# Fitting a nanobody to an aromatic patch on a bacterial protein

A phenylalanine sits on one of the target's helices, with aliphatic, amide and acidic side chains for neighbours. Together with another phenylalanine-bearing helix and a tryptophan-rich stretch of loop and strand, it forms the site explored here. The target is a CXXX repeat peptide modification system protein from Bacillota, and the binder is a 121-residue nanobody.

Target sequence: MDQKVVWELSEEDSNEIQDLFERKIALENLVKIVDLKDSDIYEKLLKDYGKTIREFEDWWKTKSSEYKWEGSNWWVDFTKNQVLTKV

Starting nanobody: QVQLVESGGGLVQAGGSLRLSCAASGFTDNVWRMEWYRQAPGKEREGIAFTYLRGHGTRYADSVKGRFTISRDNAKNTVYLQMNSLKPEDTAVYYCNVQAGVGQWGGFYYWGQGTQVTVSA

Predicted complex (target, then binder):
């Protein structure tokens, strides 16, 4: 698979996307175990999840636009703190 | 290149203990999570212990909760699995993985080769 590095992550940017992804996963897991009869907690969880999804999607849009990343499908490699795309 | 090396497996009697290690190399940052999975013969791989970033805690499968403890040494990029009160049903190949990245649609992982744990009755 051919790939190209399009950006070197700062530690701050790397931490930001890691936190967003970890929060996204944590909320997904909590949805699986929250008692659906407790509608107040469930509703707050879904609201937080929706916000997290939007922030996660916005991170990709903001960074790719601001730094003019080549390509259209990106991923972050945390082992090298790099952003890559398919060529 | 990223490498994950599990060690510490072996043969142990029921009621005994083992400590597994998962050493990661080829990483530039230790702010990502490591996890333990196991696969018994004829069964699907199951997650048994998970660390989360930035102090979000640890999670354990019900089958190992109270008996297994995950810990990490960030200076060595190493995760440990302390396994106490072992049972024959804990017999499996134990794998560690690391979440190595995230794309727009989800994460991806690197896996170690596994280490065999055999618990005799």
């Amino acid at each position: 698979m051919d790939q190209k590095v399009v950006w070197e992550l700062s530690e701050e940017d790397s931490n930001e996307i890691q936190d967003l992804f970890e929060r996204k996963i944590a909320l997904e897991n909590l949805v699986k175990i929250v008692d659906l009869k407790d509608s107040d907690i469930y509703e707050k969880l879904l609201k937080d999840y929706g916000k997290t999804i939007r922030e996660f999607e916005d991170w990709w849009k903001t960074k790719s636009s601001e730094y003019k990343w080549e390509g259209s499908n990106w991923w972050v490699d945390f082992t090298k703190n790099q952003v890559l795309t398919k060529v | 290149q990223v490498q994950l090396v599990e060690s510490g497996g072996g043969l142990v009697q029921a009621g005994g203990s083992l400590r597994l290690s998962c050493a990661a190399s080829g990483f530039t940052d230790n702010v990502w999570r490591m996890e333990w999975y196991r696969q018994a013969p004829g069964k699907e791989r199951e997650g048994i212990a998970f660390t989360y970033l930035r102090g979000h805690g640890t999670r354990y499968a019900d089958s190992v909760k109270g008996r297994f403890t995950i810990s990490r040494d960030n200076a060595k990029n190493t995760v440990y699995l302390q396994m106490n009160s072992l049972k024959p049903e804990d017999t499996a190949v134990y794998y560690c993985n690391v979440q190595a990245g995230v794309g727009q649609w989800g994460g991806f992982y690197y896996w170690g080769q596994g280490t065999q744990v055999t618990v005799s009755a």

All structures and binding effects here are computed, not measured. Numbering runs sequentially along each chain and follows no antibody scheme.

The helix phenylalanine is the target's Phe21, and the nanobody starts with Gln99 and Val102 of CDR3 resting against it. Each design makes substitutions in the reference, meaning the best nanobody so far, and is compared with it.

## Design 1: Y52T+V102I+Q104P+F108I

The thing to know about Y52T+V102I+Q104P+F108I is that it is predicted to weaken the interaction. In the reference, binder Tyr52 hydrogen-bonds to target Asn29. In CDR3, Val102 packs against the target's Phe21, Phe56 and Phe78, Gln104 against its Trp60 and Trp74, and Phe108 against its Trp75. The variant has no reliable pose, so the loss cannot be traced to any one change.

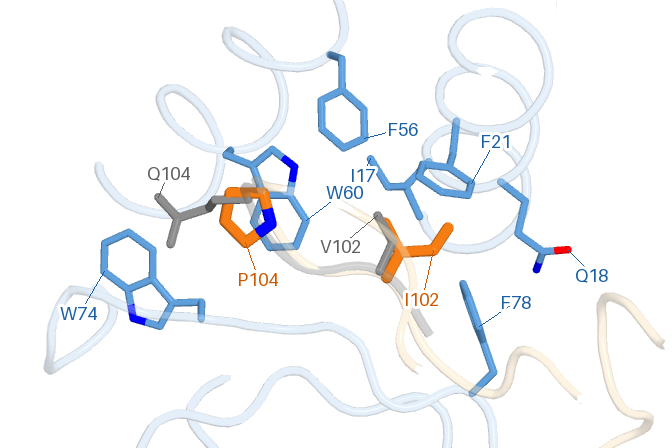
V102I and Q104P near target Phe21, Phe56, Trp60 and Trp74, with old side chains in gray, new ones in orange and target residues in blue. Here and below, any dashes link polar atoms that lie close in one sampled model; some don't hold up in repeat predictions, and the text doesn't count them.

## Design 2: G26K+R54Y+G107D

In the computational screen, G26K+R54Y+G107D is predicted to weaken binding. Binder Arg54, in CDR2, hydrogen-bonds to target Asn15 and forms a salt bridge with target Asp19, while the glycines only graze the target's Thr79 and Phe21. Tyrosine cannot supply that salt bridge, which may contribute, but the variant's placement is too uncertain to tell.

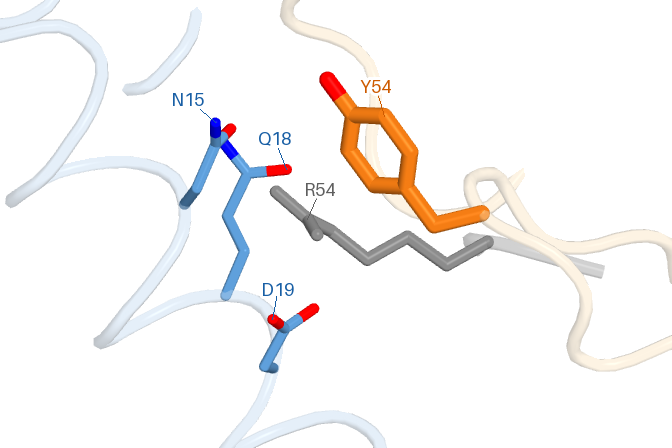
R54Y beside target Asn15, Gln18 and Asp19, with the variant laid onto the earlier design's pose.

## Design 3: L53Y+V102P+G107L+F108S

With L53Y+V102P+G107L+F108S, the nanobody is expected to bind more weakly than the reference. Binder Val102 has a backbone hydrogen bond with target Val76, and proline lacks the amide hydrogen often used in such pairing. Serine removes the ring that met target Trp75, and the other substitutions enlarge residues that brush target Glu22 and Phe21. With no dependable model of the complex, these remain possible causes.

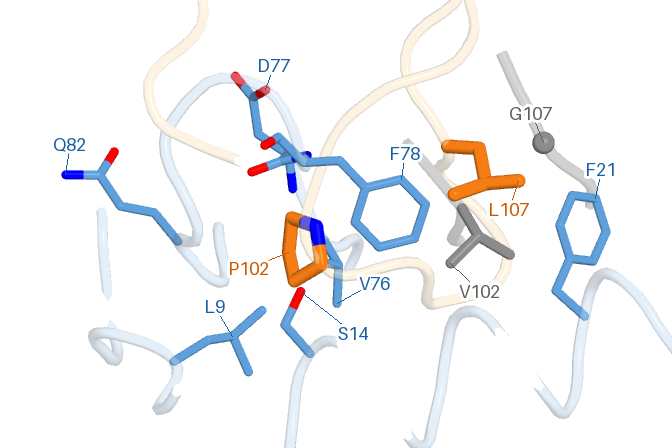
V102P and G107L near target Phe21, Val76 and Phe78, with the variant superposed on the earlier design's pose.

## Design 4: G107Q

The G107Q variant, set against the reference, is a weaker predicted binder. Gly107 in CDR3 makes only glancing contact with target Phe21, and the glutamine version cannot be placed with confidence. Since this is the only substitution, the loop may need glycine's small size or its unusual backbone freedom here.

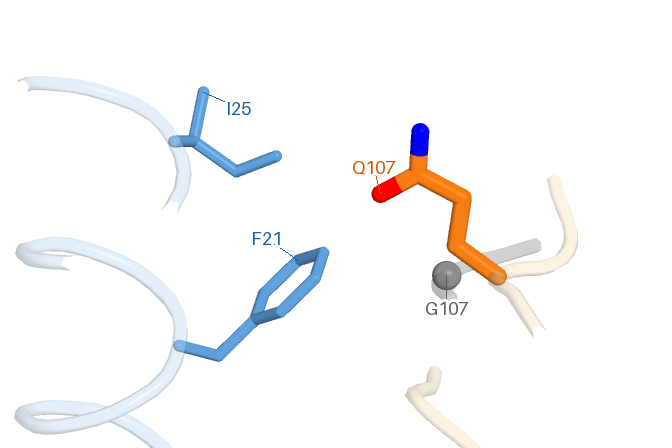
G107Q beside target Phe21 and Ile25.

## Design 5: G103L

G103L is predicted to weaken the interaction. Binder Gly103 lies just within reach of the target's Phe56, Trp60, Trp74 and Trp75. Leucine would seem to suit such aromatic surroundings, yet no convincing pose emerges. There may be too little room for a bulky side chain.

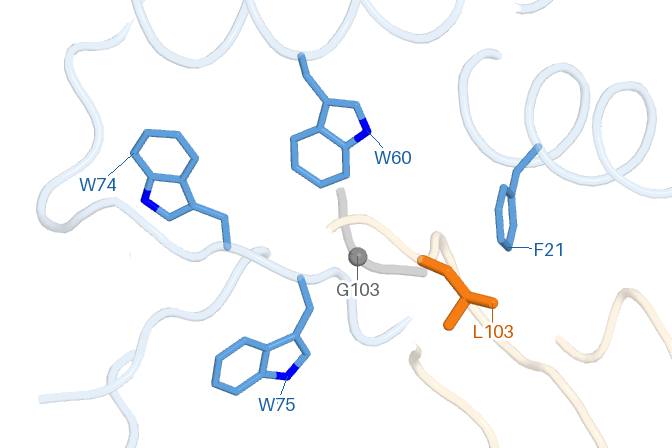
G103L near target Phe21, Trp60, Trp74 and Trp75.

## Design 6: D29Y+Y52R+F108W

The screen predicts that D29Y+Y52R+F108W strengthens binding, so it becomes the reference. Where binder Tyr52 hydrogen-bonded to target Asn29, Arg52 packs against target Gln18 and forms salt bridges with target Asp19 and Glu22. Binder Trp108 meets target Trp75 as phenylalanine did. Binder Tyr29 has no lasting contact, whereas the aspartate grazed target Phe78 and Asn81.

The pose also shifts. Binder Arg54 leaves target Asp19 for a salt bridge with Glu11 and a hydrogen bond to the backbone of Phe78. Binder Trp32 gains packing against target Phe21 as Gln99 loses it. Better charge pairing is a plausible source of the gain, though no substitution is tested alone.

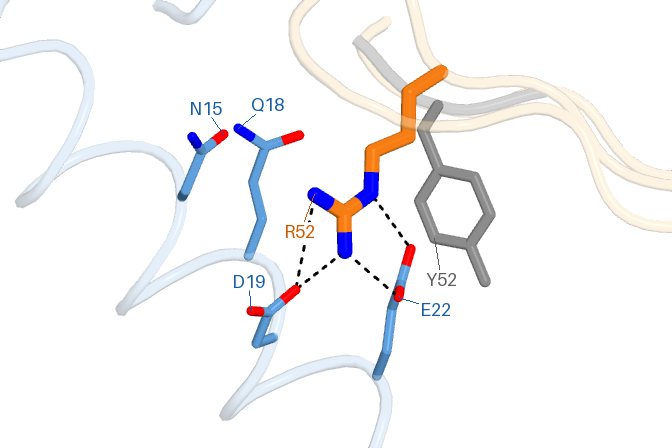
Y52R among target Asn15, Gln18, Asp19 and Glu22, with the earlier binder laid onto the variant's pose.

## Design 7: L53F+R54K+G103Q

With L53F+R54K+G103Q, predicted binding is far weaker than the reference's. Binder Leu53 now rests on target Thr79, and Arg54 links target Glu11 to the backbone of Phe78 and Thr79. Lysine keeps the charge but lacks arginine's broad array of hydrogen-bond donors, and glutamine puts bulk at binder position 103. Either could matter, but there is no trustworthy pose to check.

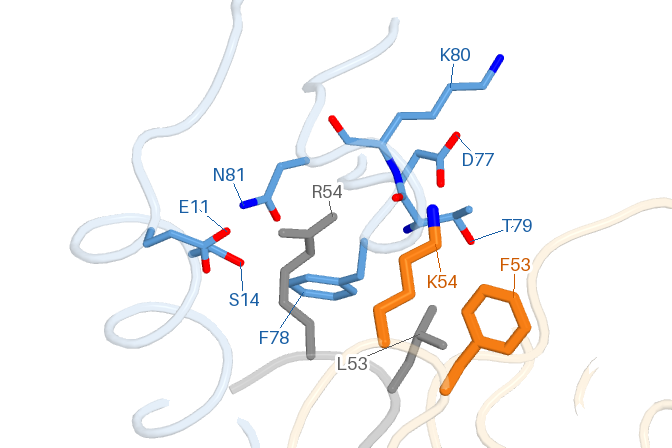
R54K and L53F near target Glu11, Phe78, Thr79 and Asn81, with the variant laid onto the earlier design's pose.

## Design 8: F50I+R52Q+G103V+G107N

Set against the reference, F50I+R52Q+G103V+G107N is a much weaker predicted binder. Glutamine removes the charge that paired binder Arg52 with target Asp19 and Glu22. Binder Phe50, which skims that glutamate, loses its ring, and the CDR3 glycines at 103 and 107 gain side chains. The modelled complex is too uncertain to separate these effects.

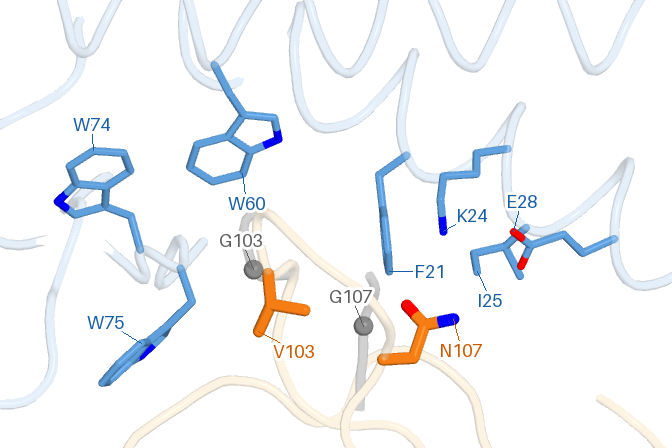
G103V and G107N near target Phe21, Ile25, Trp60 and Trp74.

## Design 9: L53I+Q99D+V102I+G106S

L53I+Q99D+V102I+G106S is expected to weaken the interaction sharply. The isoleucines look conservative, but they reshape binder residues already fitted against target Thr79 and the target's phenylalanine cluster. Aspartate and serine replace residues that lightly touch target Phe21, and a negative charge may be unwelcome beside that ring and Glu22. No reliable pose is available to test these ideas.

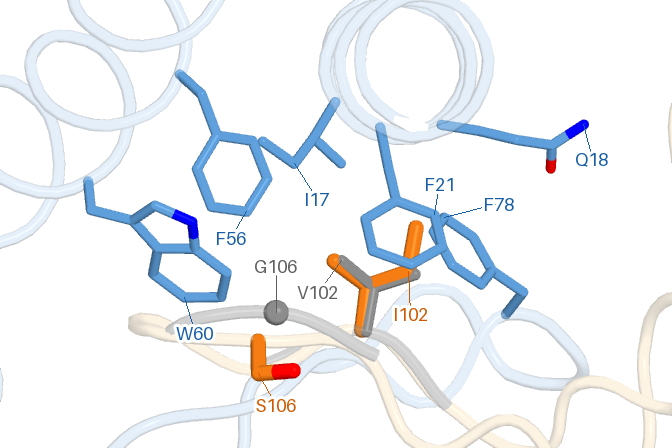
V102I and G106S near target Phe21, Phe56, Trp60 and Phe78.

## Design 10: F50Y+Q104V+G106M+G107L

In the screen, F50Y+Q104V+G106M+G107L is predicted to weaken binding greatly. Binder Gln104 packs against target Trp60 and Trp74 and hydrogen-bonds to the latter's backbone. Valine shortens that side chain, tyrosine adds a hydroxyl near target Glu22, and large residues replace adjacent glycines by target Phe21. Crowding in CDR3 is a reasonable guess, though the variant's position is unresolved.

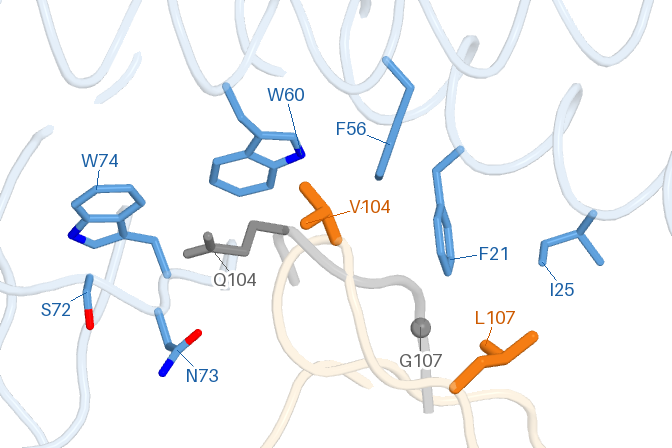
Q104V and G107L near target Phe21, Phe56, Trp60 and Trp74.

## Design 11: G107A

With G107A, the nanobody is predicted to bind more weakly than the reference. The new methyl group does pack against target Phe21, which glycine only grazed. Over in CDR2, however, Arg54 loses its hydrogen bonds to the backbone of target Phe78 and Thr79, along with its packing against Asn81. Even this small addition seems to alter how the nanobody sits, at a cost that outweighs the local contact.

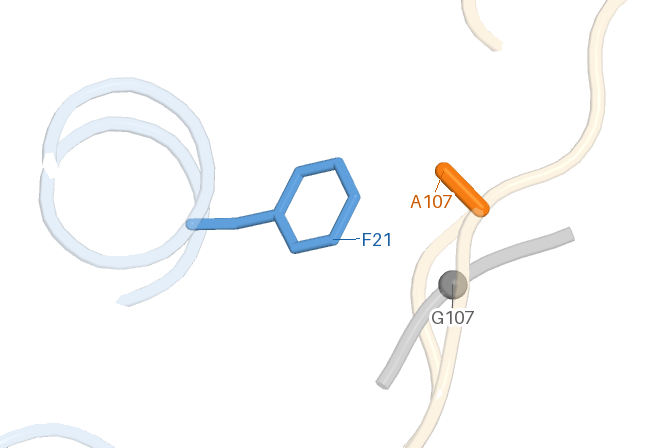
G107A beside target Phe21.

## Design 12: R52K+R54S+G107K

The R52K+R54S+G107K variant is a far weaker predicted binder than the reference. It replaces both CDR2 arginines, which pair with the target's Glu11, Asp19 and Glu22. Lysine at 52 keeps the charge, but serine at 54 has neither charge nor reach. Binder Gly107 also changes, which has been costly on its own, and without a credible pose the blame cannot be divided.

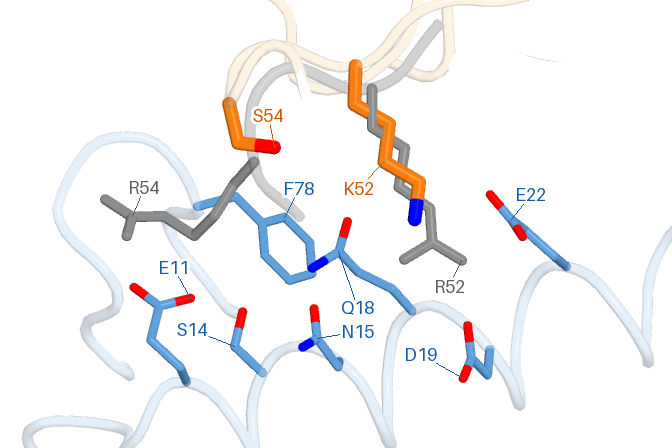
R54S and R52K near target Glu11, Asp19, Glu22 and Phe78, with the variant superposed on the earlier design's pose.

## Design 13: G26N+N30D+G103S+Q104P

G26N+N30D+G103S+Q104P is predicted to strengthen the interaction, and all of it carries into the new reference. In CDR1, Asp30 keeps the hydrogen bond that asparagine made to target Thr79. It adds bonds to the backbone of target Phe78 and Thr79 and packs along that stretch, despite the like charge of target Asp77 close by. Binder Asn26, like the glycine before it, stays free of the target.

In CDR3, Ser103 grazes the same aromatic residues as glycine did, so a small side chain appears to fit. Pro104 gives up glutamine's hydrogen bonds but still packs against target Trp60 and Trp74. Elsewhere, binder Tyr29 reaches target Trp75, Arg52 packs against target Glu22, and Arg54 gains a backbone hydrogen bond to target Gln18.

The credit belongs to the set. Q104P also appears in design 1, which shows how little a combination reveals about each member.

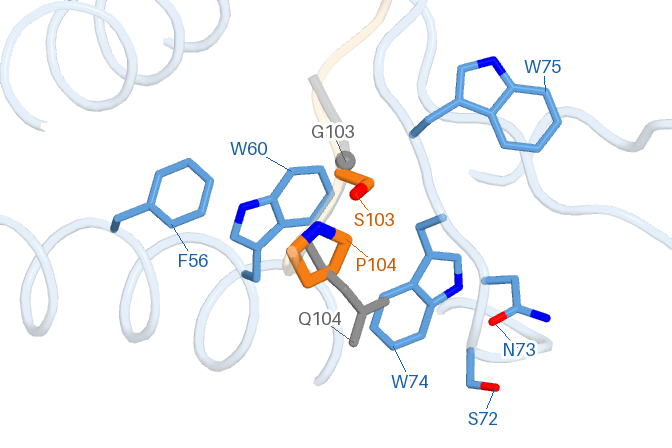
Q104P and G103S near target Phe56, Trp60, Trp74 and Trp75.

## Design 14: Q99Y

The screen predicts that Q99Y strengthens binding by a wide margin, making it the reference. Glutamine at this CDR3 position was only brushing target Phe21, whereas tyrosine packs against the target's Phe21, Glu22 and Ile25. A broad ring probably covers this partly hydrophobic helix face much better.

Binder Val102 also extends its packing to target Trp60 and Val76, and Arg52 gains a hydrogen bond to target Asn15, while Arg54 loses one to target Asn81. This time the gain belongs to a single substitution.

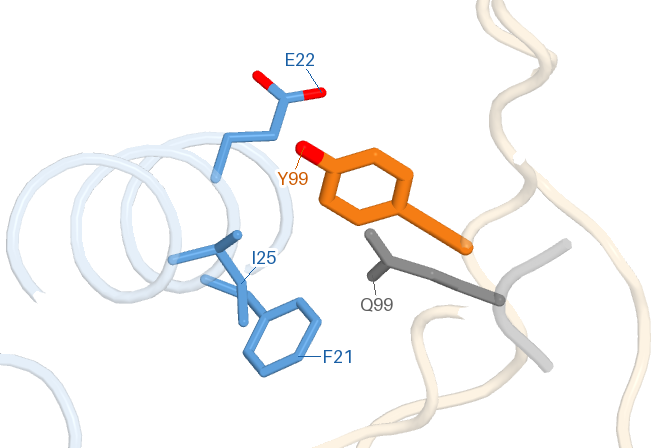
Q99Y beside target Phe21, Glu22 and Ile25.

## Design 15: G106D

With G106D, expected binding is much weaker than the reference's. Binder Gly106 skims target Phe21 and Phe56, and aspartate keeps only the light touch on Phe21. Binder Arg52 loses its hydrogen bond to target Asn15 and its packing against Glu22, while Arg54 trades packing on target Phe78 for Glu11. A side chain here, especially a charged one beside aromatic rings, may unsettle the loop and the wider interface.

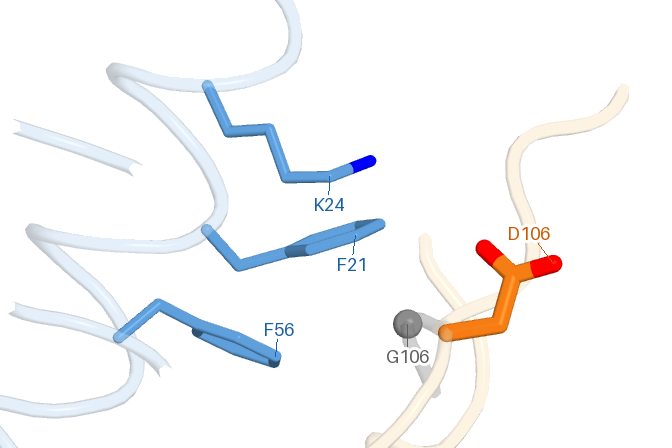
G106D near target Phe21, Lys24 and Phe56.

## Design 16: P104M

The P104M variant, set against the reference, is a weaker predicted binder. Methionine keeps the packing against target Trp60 and Trp74, adds Asn73, and restores a backbone hydrogen bond with Trp74. Binder Trp105 switches from packing against target Asn73 to hydrogen-bonding with it. These contacts do not explain the loss, though proline's rigidity may help hold the loop in shape.

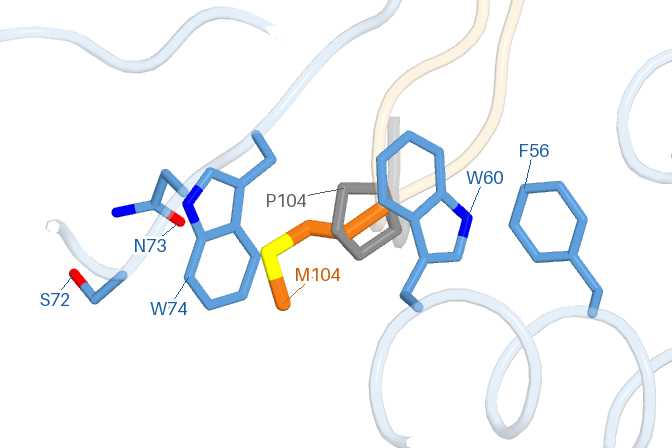
P104M near target Trp60, Asn73 and Trp74.

## Design 17: R52I+V102I+G107P

R52I+V102I+G107P is predicted to weaken the interaction severely. Isoleucine at binder position 52 can form neither the salt bridges with target Asp19 and Glu22 nor the hydrogen bond to Asn15. The other substitutions enlarge the closely surrounded Val102 and put the most constrained amino acid in place of Gly107. Each is a plausible liability, but the variant has no dependable pose.

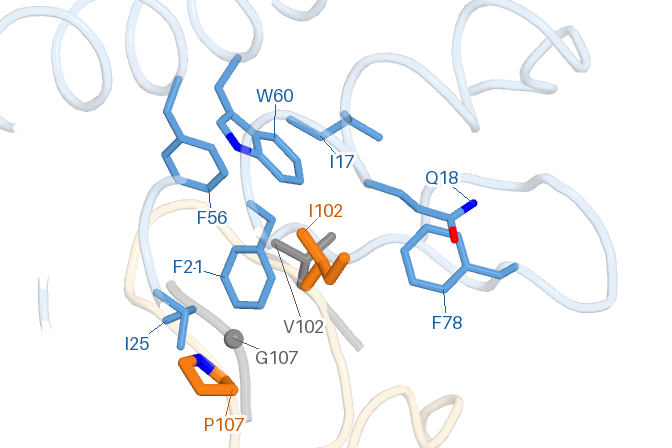
V102I and G107P near target Phe21, Phe56, Trp60 and Phe78.

## Design 18: G101A+G107K+Y109F

In the screen, G101A+G107K+Y109F is predicted to weaken binding greatly. Binder Gly101 lightly touches target Val76 and Phe78, and Tyr109 packs against target Ile25. Adding a methyl and removing a hydroxyl are modest changes, so lysine at the sensitive position 107 is a natural suspect. The uncertain placement leaves that unconfirmed.

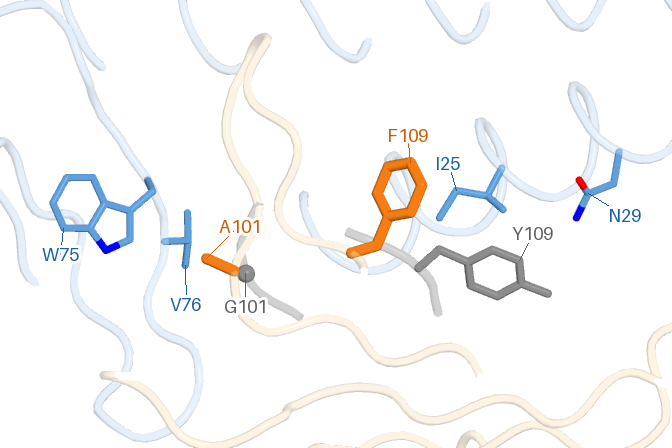
G101A and Y109F near target Ile25, Asn29, Trp75 and Val76.

## The best design

Design 14 is the best overall, with a confidently modelled interface and far stronger predicted binding than the starting nanobody. It carries G26N+D29Y+N30D+Y52R+Q99Y+G103S+Q104P+F108W.

Final nanobody: QVQLVESGGGLVQAGGSLRLSCAASNFTYDVWRMEWYRQAPGKEREGIAFTRLRGHGTRYADSVKGRFTISRDNAKNTVYLQMNSLKPEDTAVYYCNVYAGVSPWGGWYYWGQGTQVTVSA

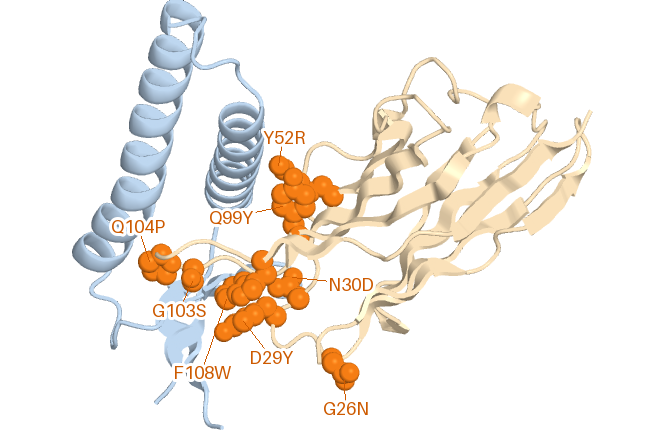
The whole final complex, with the target in pale blue, the binder in pale orange and the side chains that differ from the start as orange spheres.

## What this target wants

The predictions favor a hydrophobic cover for the target's Phe21 and its neighbours. Tyrosine at binder position 99 has the clearest support, spanning target Phe21, Glu22 and Ile25, with binder Trp32 and Tyr109 on the same helix. Compact Val102 fits among the target's aromatic rings and pairs its backbone with target Val76. Proline at 104 is preferred to methionine against target Trp60 and Trp74.

Around that core, the models favor long, positive side chains. Binder Arg52 pairs with target Asp19 and Glu22, Arg54 with target Glu11, and Arg33 with target Glu22. The backbone of target Phe78 and Thr79 takes hydrogen bonds from both Asp30 and Arg54 of the binder.

The main thing to avoid, on these predictions, is added bulk in the glycine-rich part of CDR3. Keep glycine at 106 and 107, and nothing larger than serine at 103. Replacing Val102 or either CDR2 arginine also looks risky, although those changes are only tested in combinations.